User: Which surface of the target does this minibinder cover? The target is a lipocalin-like domain-containing protein from Flavobacteriaceae.

Target sequence: MKKILILFLSLSLFTACSDDDDASVEGNIVGTWLLVEANNVPGFTVNECTGRSTITFNADNTASSTFYTMVEDNCVSDTDSGTWSSSSSSQYTIKIPGFDDPVTGTVVFNNENKFTFTPNMLPGSSLTFERN

Starting binder sequence: QPFLNIKFKSKKVKEAYERAQKAFENGSPDFTKESEKLLRIARDNATEEEKEKVAASLAKAFQFGGMLALLYALNILPDLQ

The predicted pose of the binder on its target:
């Protein structure tokens, strides 16, 4: 039992600083979220303009976004809409009218106010959102 | 405008790229379909360098349709494989 107790104590000391924010935190995707990071997304970066963009997931399974981008020298916005669903705590699908295929990916909550979405079809790319 | 100036070796790829670009510039409802055709033609006929540039151009173009449209673009880009 000494070895088990030492492991628990070590794990406790270790988790006080880092493991809480990496645990498989169950989150609620319902709400409005600000785009804060894009990792390895072809042709896209988060900047002062695109970083104003939001996505909203509603409890009725509708979804919408307000997206900002530069057109010449102006940061302009537009909206789009769709629906969302989940098949597990981490597997989410967005269906967009006008597109034949849904978008499916992994949602990982860093905490109740932050998640990262990784598309199943492009696993080297991700978008990170913070609750607005 | 999001479409990079690319010097394609293949005439087939060049023509598919120009069709997608024109559909985008005209706001055509065919833009998505032309983009999917371009990806398949580029898969079979473009160099790796050309494929990378095509992917960047399409991702830039789709983001003008909104964030959900950008997510859709990420779903189809693997067709270049």
């Amino acid at each position: 039992m000494k070895k088990i107790l030492i492991l628990f104590l070590s794990l406790s000391l270790f988790t006080a600083c880092s493991d809480d924010d990496d645990a498989s935190v169950e989150g609620n995707i319902v709400g409005t979220w600000l785009l804060v990071e894009a990792n390895n997304v072809p042709g896209f970066t988060v900047n002062e303009c695109t970083g104003r963009s939001t996505i909203t997931f509603n409890a009725d399974n509708t979804a919408s976004s307000t997206f900002y981008t530069m057109v010449e020298d102006n940061c302009v916005s537009d909206t789009d809409s769709g629906t969302w669903s989940s098949s597990s705590s981490s597997q989410y699908t967005i269906k967009i009218p006008g597109f034949d295929d849904p978008v499916t990916g992994t949602v990982v909550f860093n905490n109740e106010n932050k998640f990262t979405f990784t598309p199943n079809m492009l696993p080297g790319s991700s978008l990170t959102f913070e609750r607005n | 405008q999001p479409f990079l100036n690319i010097k394609f070796k293949s005439k087939k790829v060049k023509e598919a790229y120009e069709r997608a670009q024109k559909a985008f510039e005209n706001g055509s409802p065919d833009f998505t379909k032309e983009s999917e055709k371009l990806l398949r033609i580029a898969r079979d006929n473009a160099t790796e360098e050309e494929k990378e540039k095509v992917a960047a151009s399409l991702a830039k173009a789709f983001q003008f349709g909104g964030m959900l449209a950008l997510l859709y673009a990420l779903n189809i880009l693997p067709d270049l494989q």

Expert: The binder covers several strands and their neighboring loops, mainly with its third and fourth helices. Much of this surface is hydrophobic, including the target's F44, I55, F67, F99, V103 and F117, with polar groups at D80 and the G43 backbone. All structures and outcomes here are computed rather than measured, reflecting how a structure prediction model rates each variant's interface. Each trial mutates the baseline, meaning the best design so far.

User: What does L68K, in helix 4, do?

Expert: L68K is predicted to be very harmful. The leucine lies against the target's I55, D80, S81 and I96, and its backbone hydrogen-bonds to D80. The lysine variant cannot be placed reliably, so it is only an inference that a charge sits badly beside the two isoleucines.

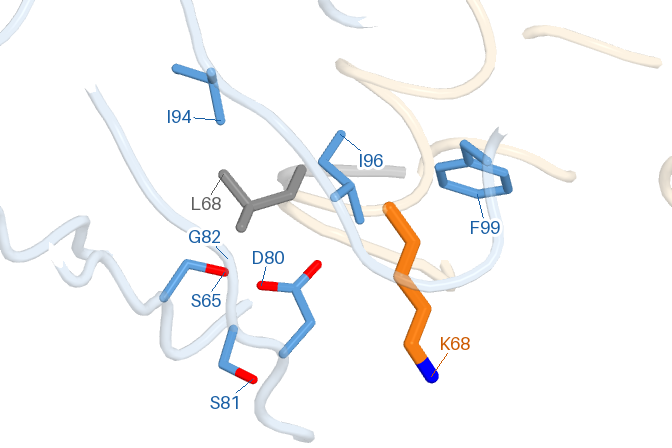
L68K overlaid on the earlier pose, with the old side chain gray, the new one orange and target residues, including D80, S81 and I96, blue. Throughout, dashed lines are the polar contacts of just the one model drawn; only those that persist from model to model count as bonds in the text.

User: And L71N, one turn along that helix?

Expert: L71N ranks far worse. The leucine rests on the target's V103 and F117, and with asparagine the model finds no dependable arrangement. A polar amide probably suits these nonpolar strand residues poorly.

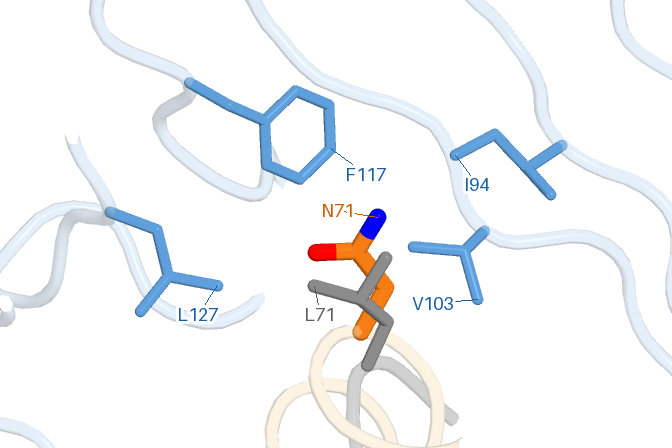
L71N overlaid on the earlier pose, near the target's I94, V103, F117 and L127.

User: How does L68V fare?

Expert: By the model, L68V is much less likely to bind. Its placement is too uncertain to show what replaces leucine's contacts. Valine is still hydrophobic, but it branches close to the main chain, which might disturb the helix or the backbone bond to the target's D80.

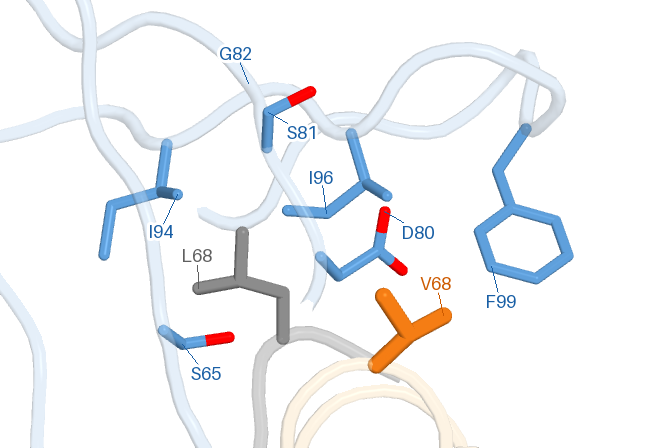
L68V beside the target's D80, S81, I94 and I96.

User: What about L77F, toward the end of helix 4?

Expert: L77F is expected to hurt badly. Leucine meets the target's loop residue P42, while the variant has no trustworthy position. A broad, rigid ring may not fit there.

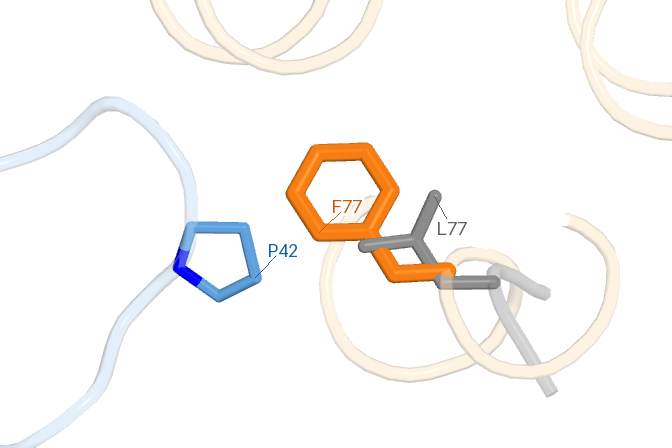
L77F next to the target's P42.

User: What happens with F64R, in helix 3?

Expert: F64R ranks better and becomes the baseline. Phenylalanine lies on the target's T69 and V71, whereas arginine only grazes V71 and D78. Elsewhere, the binder's M67, N75 and P78 gain contacts with the target's S65, V103 and L122, respectively. A flexible, charged residue near an aspartate may suit this spot and let helix 4 settle more closely.

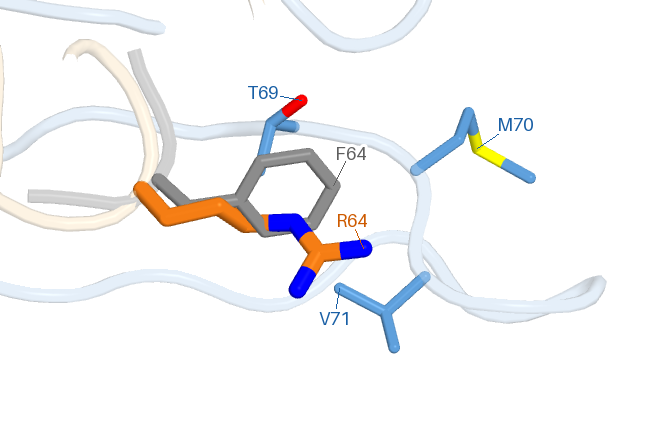
F64R with the target's T69, M70 and V71.

User: And G66F, in the loop between helices 3 and 4?

Expert: A large loss in binding is predicted for G66F. Glycine brushes the target's S65, F67 and D80, and the phenylalanine variant cannot be positioned with confidence. The turn may depend on glycine's small size or backbone freedom.

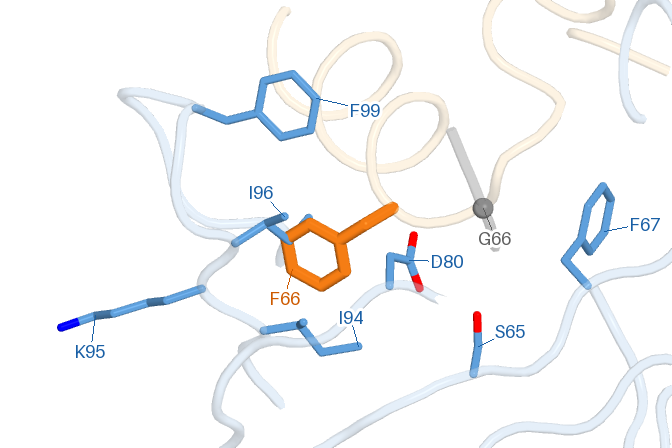
G66F overlaid on the earlier pose, near the target's S65, F67 and D80.

User: How does L71V compare?

Expert: L71V ranks far below the baseline. No reliable complex emerges to compare with leucine's packing on the target's V103 and F117. Valine may be too short to reach them, and it is also less comfortable in a helix.

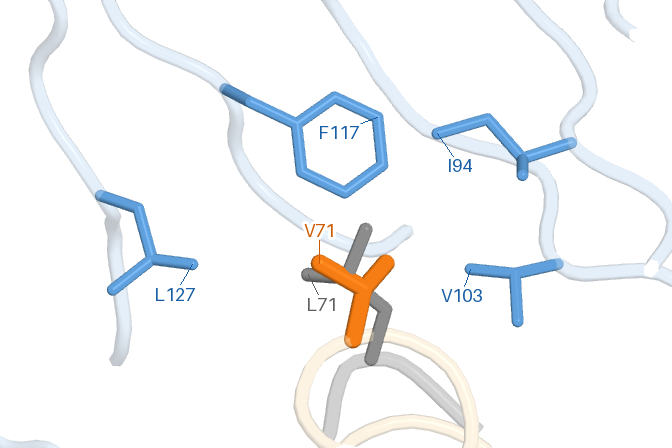
L71V among the target's I94, V103, F117 and L127.

User: What about T32Y/R64K, in helices 2 and 3?

Expert: T32Y/R64K is predicted to do considerable harm. In the baseline, threonine touches the target's F99, and arginine skims its V71 and D78. The variant's placement is uncertain, and neither the bulkier tyrosine nor the charge-preserving lysine can be blamed alone.

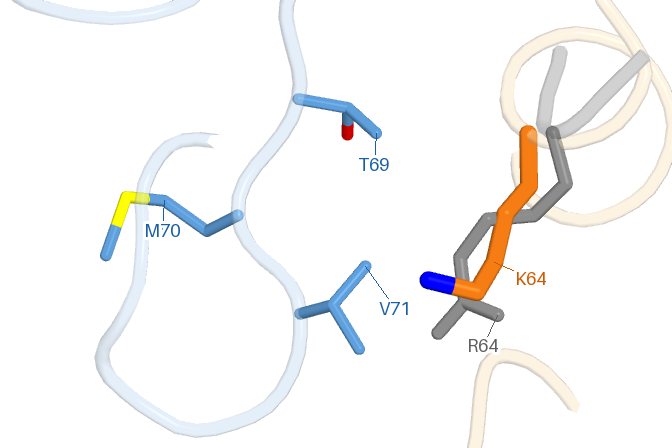
R64K overlaid on the earlier pose, beside the target's T69, M70 and V71.

User: What does A59G do in helix 3?

Expert: A59G is expected to help, and it is carried forward with F64R. Both alanine and glycine make only glancing contact with the target's P42. The binder's A55 now rests on that proline, while its M67 loses a backbone hydrogen bond to the target's S65 and its L68 leaves the target's I55 and I94. This suggests a small shift in seating, though the contacts do not clearly explain the gain.

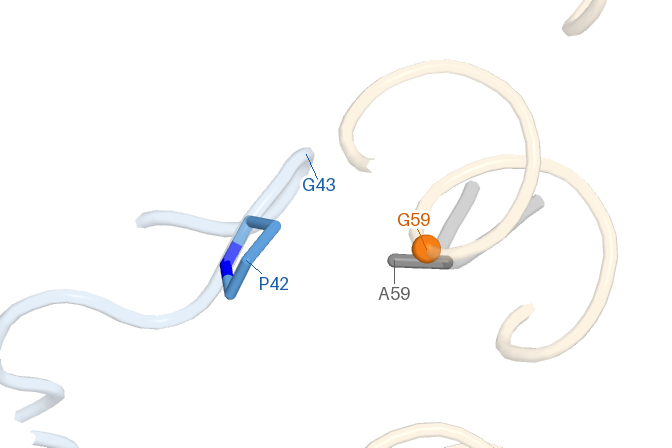
A59G near the target's P42 and G43.

User: And Q63M, in the same helix?

Expert: Q63M makes binding much less likely, by the model. Glutamine hydrogen-bonds to the backbone of the target's G43 and leans on its F67. The variant has no dependable placement, but methionine's side chain cannot form that bond, a plausible reason for the drop.

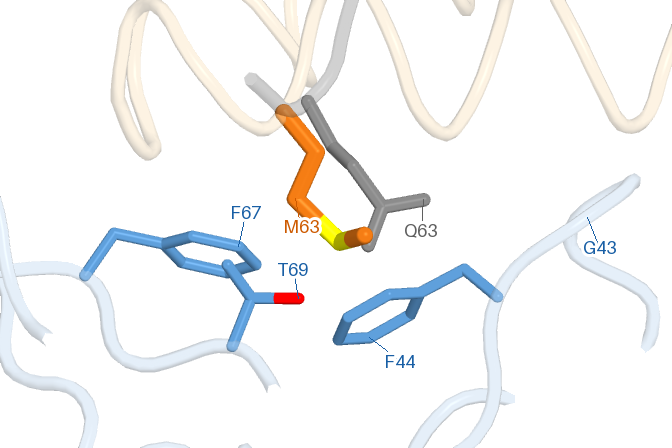
Q63M with the target's G43, F44, F67 and T69.

User: How about A55G, earlier in helix 3?

Expert: A55G ranks much worse. Alanine's methyl group sits against the target's P42, which glycine hardly reaches. Losing that small hydrophobic contact, perhaps along with some helix stability, could account for the result.

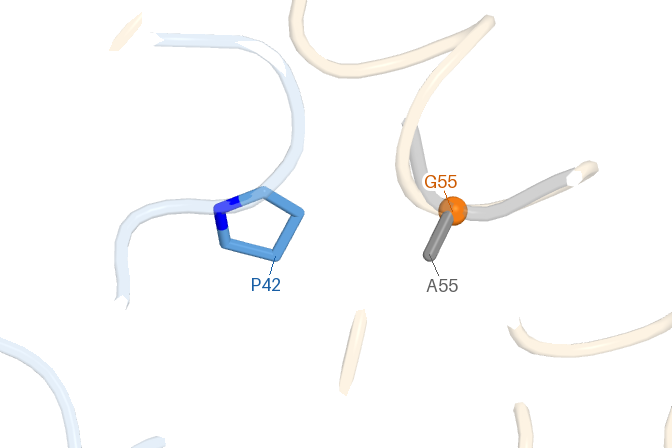
A55G beside the target's P42.

User: What is the prediction for L71F?

Expert: L71F is expected to hurt, though less than asparagine or valine. The ring keeps leucine's contacts with the target's V103 and F117 and adds I94, L127 and F129. The extra contacts do not explain the decline, but the ring may crowd a space that leucine fills comfortably.

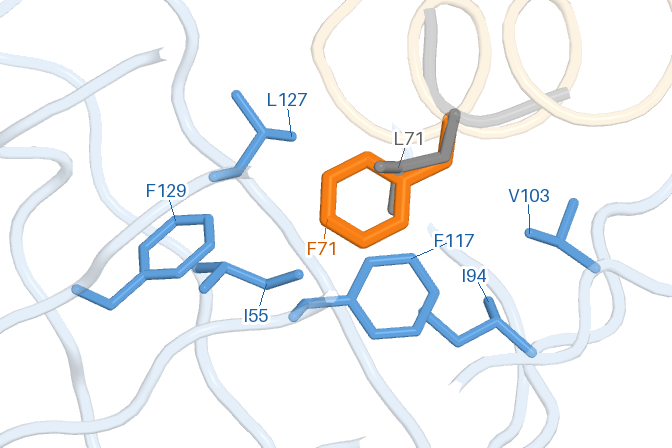
L71F among the target's I94, V103, F117, L127 and F129.

User: And for L68G?

Expert: L68G is predicted to be helpful and joins the baseline. Glycine gives up leucine's packing on the target's D80, S81 and I96 but keeps the backbone bond to D80. The binder's Q63 gains a hydrogen bond to the target's T69, and its L70 reaches the target's F67. Meanwhile, the binder's F62 leaves the target's F99, and its M67 leaves the target's S53 and T54. Taken with lysine and valine, this suggests that an undisturbed backbone approach matters more at position 68 than side-chain packing.

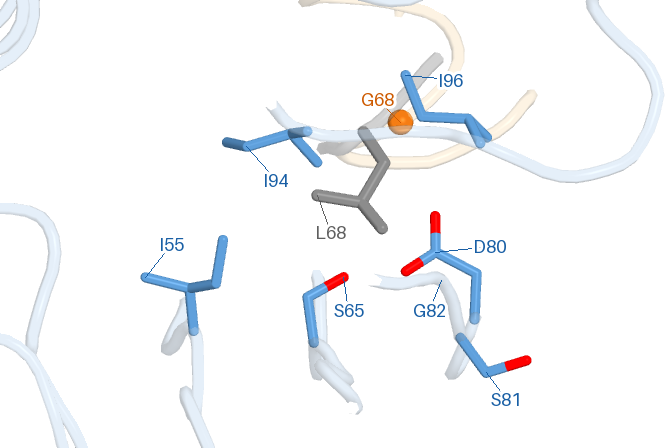
L68G with the target's I55, D80, S81 and I96.

User: What comes of A56I/A73F, in helices 3 and 4?

Expert: A56I/A73F is more likely to bind, by the model, and both mutations are kept. Isoleucine, like the alanine before it, only brushes the target's P42 and G43. Position 73 goes from having no consistent partner to laying a ring on P42, and the binder's L74 and L77 gain contacts with the target's V41 and L122, respectively. Aromatic rings often pair well with proline, but neither mutation is tested alone, so the credit belongs to the pair.

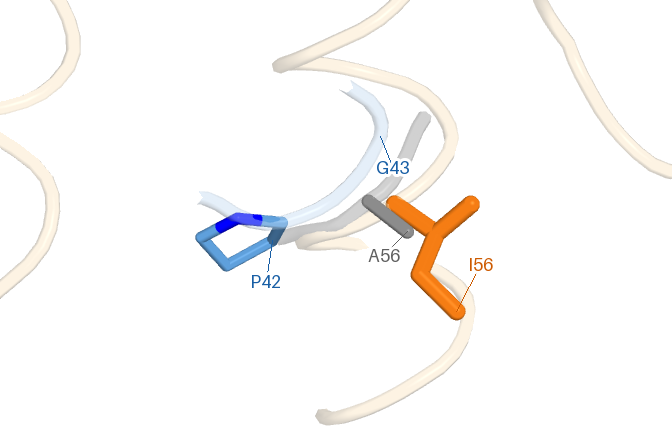
A56I near the target's P42 and G43.

User: What about Q63L/M67W, also in helices 3 and 4?

Expert: Q63L/M67W ranks far worse. Leucine still meets the target's F44 and F67 but lacks glutamine's hydrogen bonds to G43 and T69. Tryptophan keeps methionine's contacts with the target's S65, F67 and F129, trading I55 for L35 and L127. The binder's G68 also loses its bond to the target's D80, and its L71 and F73 come off the target's F117 and P42. Lost hydrogen bonds, added bulk or both could be responsible.

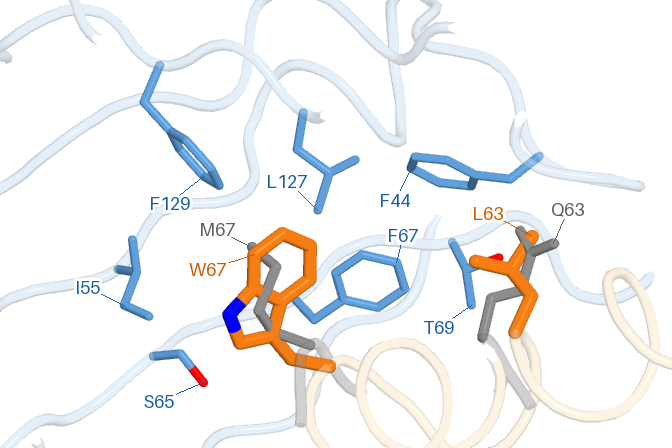
Q63L/M67W with the target's F44, I55, F67, T69, L127 and F129.

User: How does L71S fare?

Expert: L71S is predicted to be highly harmful. Where leucine covers the target's V103 and F117, serine scarcely reaches V103. The binder's M67 gains a backbone bond to the target's D80, but its T32 and F73 lose the target's F99 and P42, and its N75 loses a hydrogen bond to the target's P102 backbone. Serine is probably too small and polar to anchor the helix.

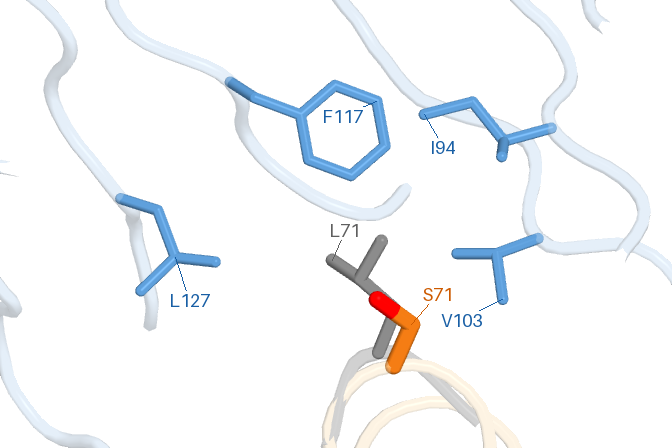
L71S among the target's I94, V103, F117 and L127.

User: And L71Y?

Expert: With L71Y, the design ranks far below the baseline. Tyrosine meets the target's I94 instead of V103 and F117, and the binder's A69 and L74 part from the target's F99 and L122. A large ring with a hydroxyl seems a poor match for this nonpolar space.

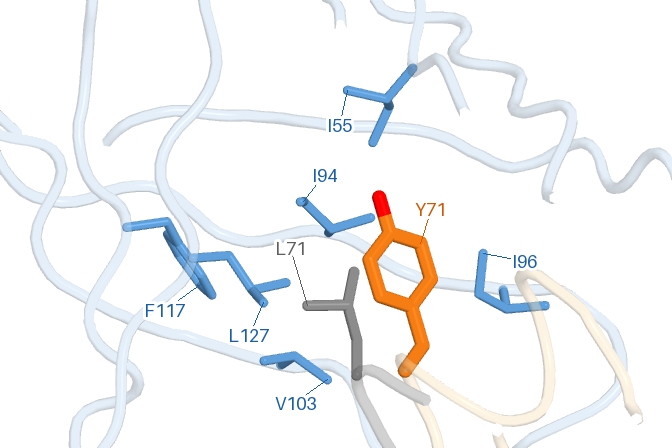
L71Y with the target's I94, I96, V103 and F117.

User: Which design is best overall?

Expert: The design carrying A56I/A59G/F64R/L68G/A73F ranks far better than the start, and its interface is predicted with confidence.

Final sequence: QPFLNIKFKSKKVKEAYERAQKAFENGSPDFTKESEKLLRIARDNATEEEKEKVAISLGKAFQRGGMGALLYFLNILPDLQ

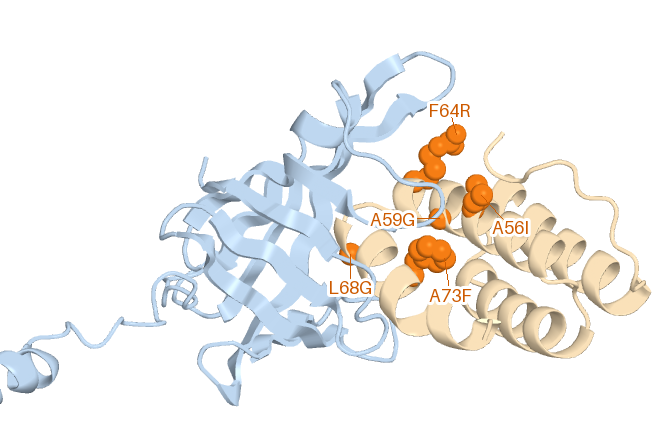
The whole final complex, with the target pale blue, the binder pale orange and side chains that differ from the start as orange spheres.

User: What does this target want from a binder?

Expert: The predictions favor a hydrophobic face on helix 4. Leucine at binder position 71, on the target's V103 and F117, outranks every shorter, polar or aromatic replacement tried. Around it, the binder's M67 and L70 meet the target's F67, its A69 and Y72 cover the target's F99, and its F73, L74, L77 and P78 line the target's loops around P42 and L122.

They also favor hydrogen bonds from the binder's Q63 to the target's G43 and T69, and from the backbone at binder position 68 to the target's D80. Within the binder, the preferred residues are glycine at 59, 66 and 68, alanine at 55, arginine over phenylalanine at 64, and I56 together with F73. The changes to avoid, by the model, are lysine or valine at 68, phenylalanine at 66 or 77, glycine at 55, and a nonpolar replacement for glutamine at 63.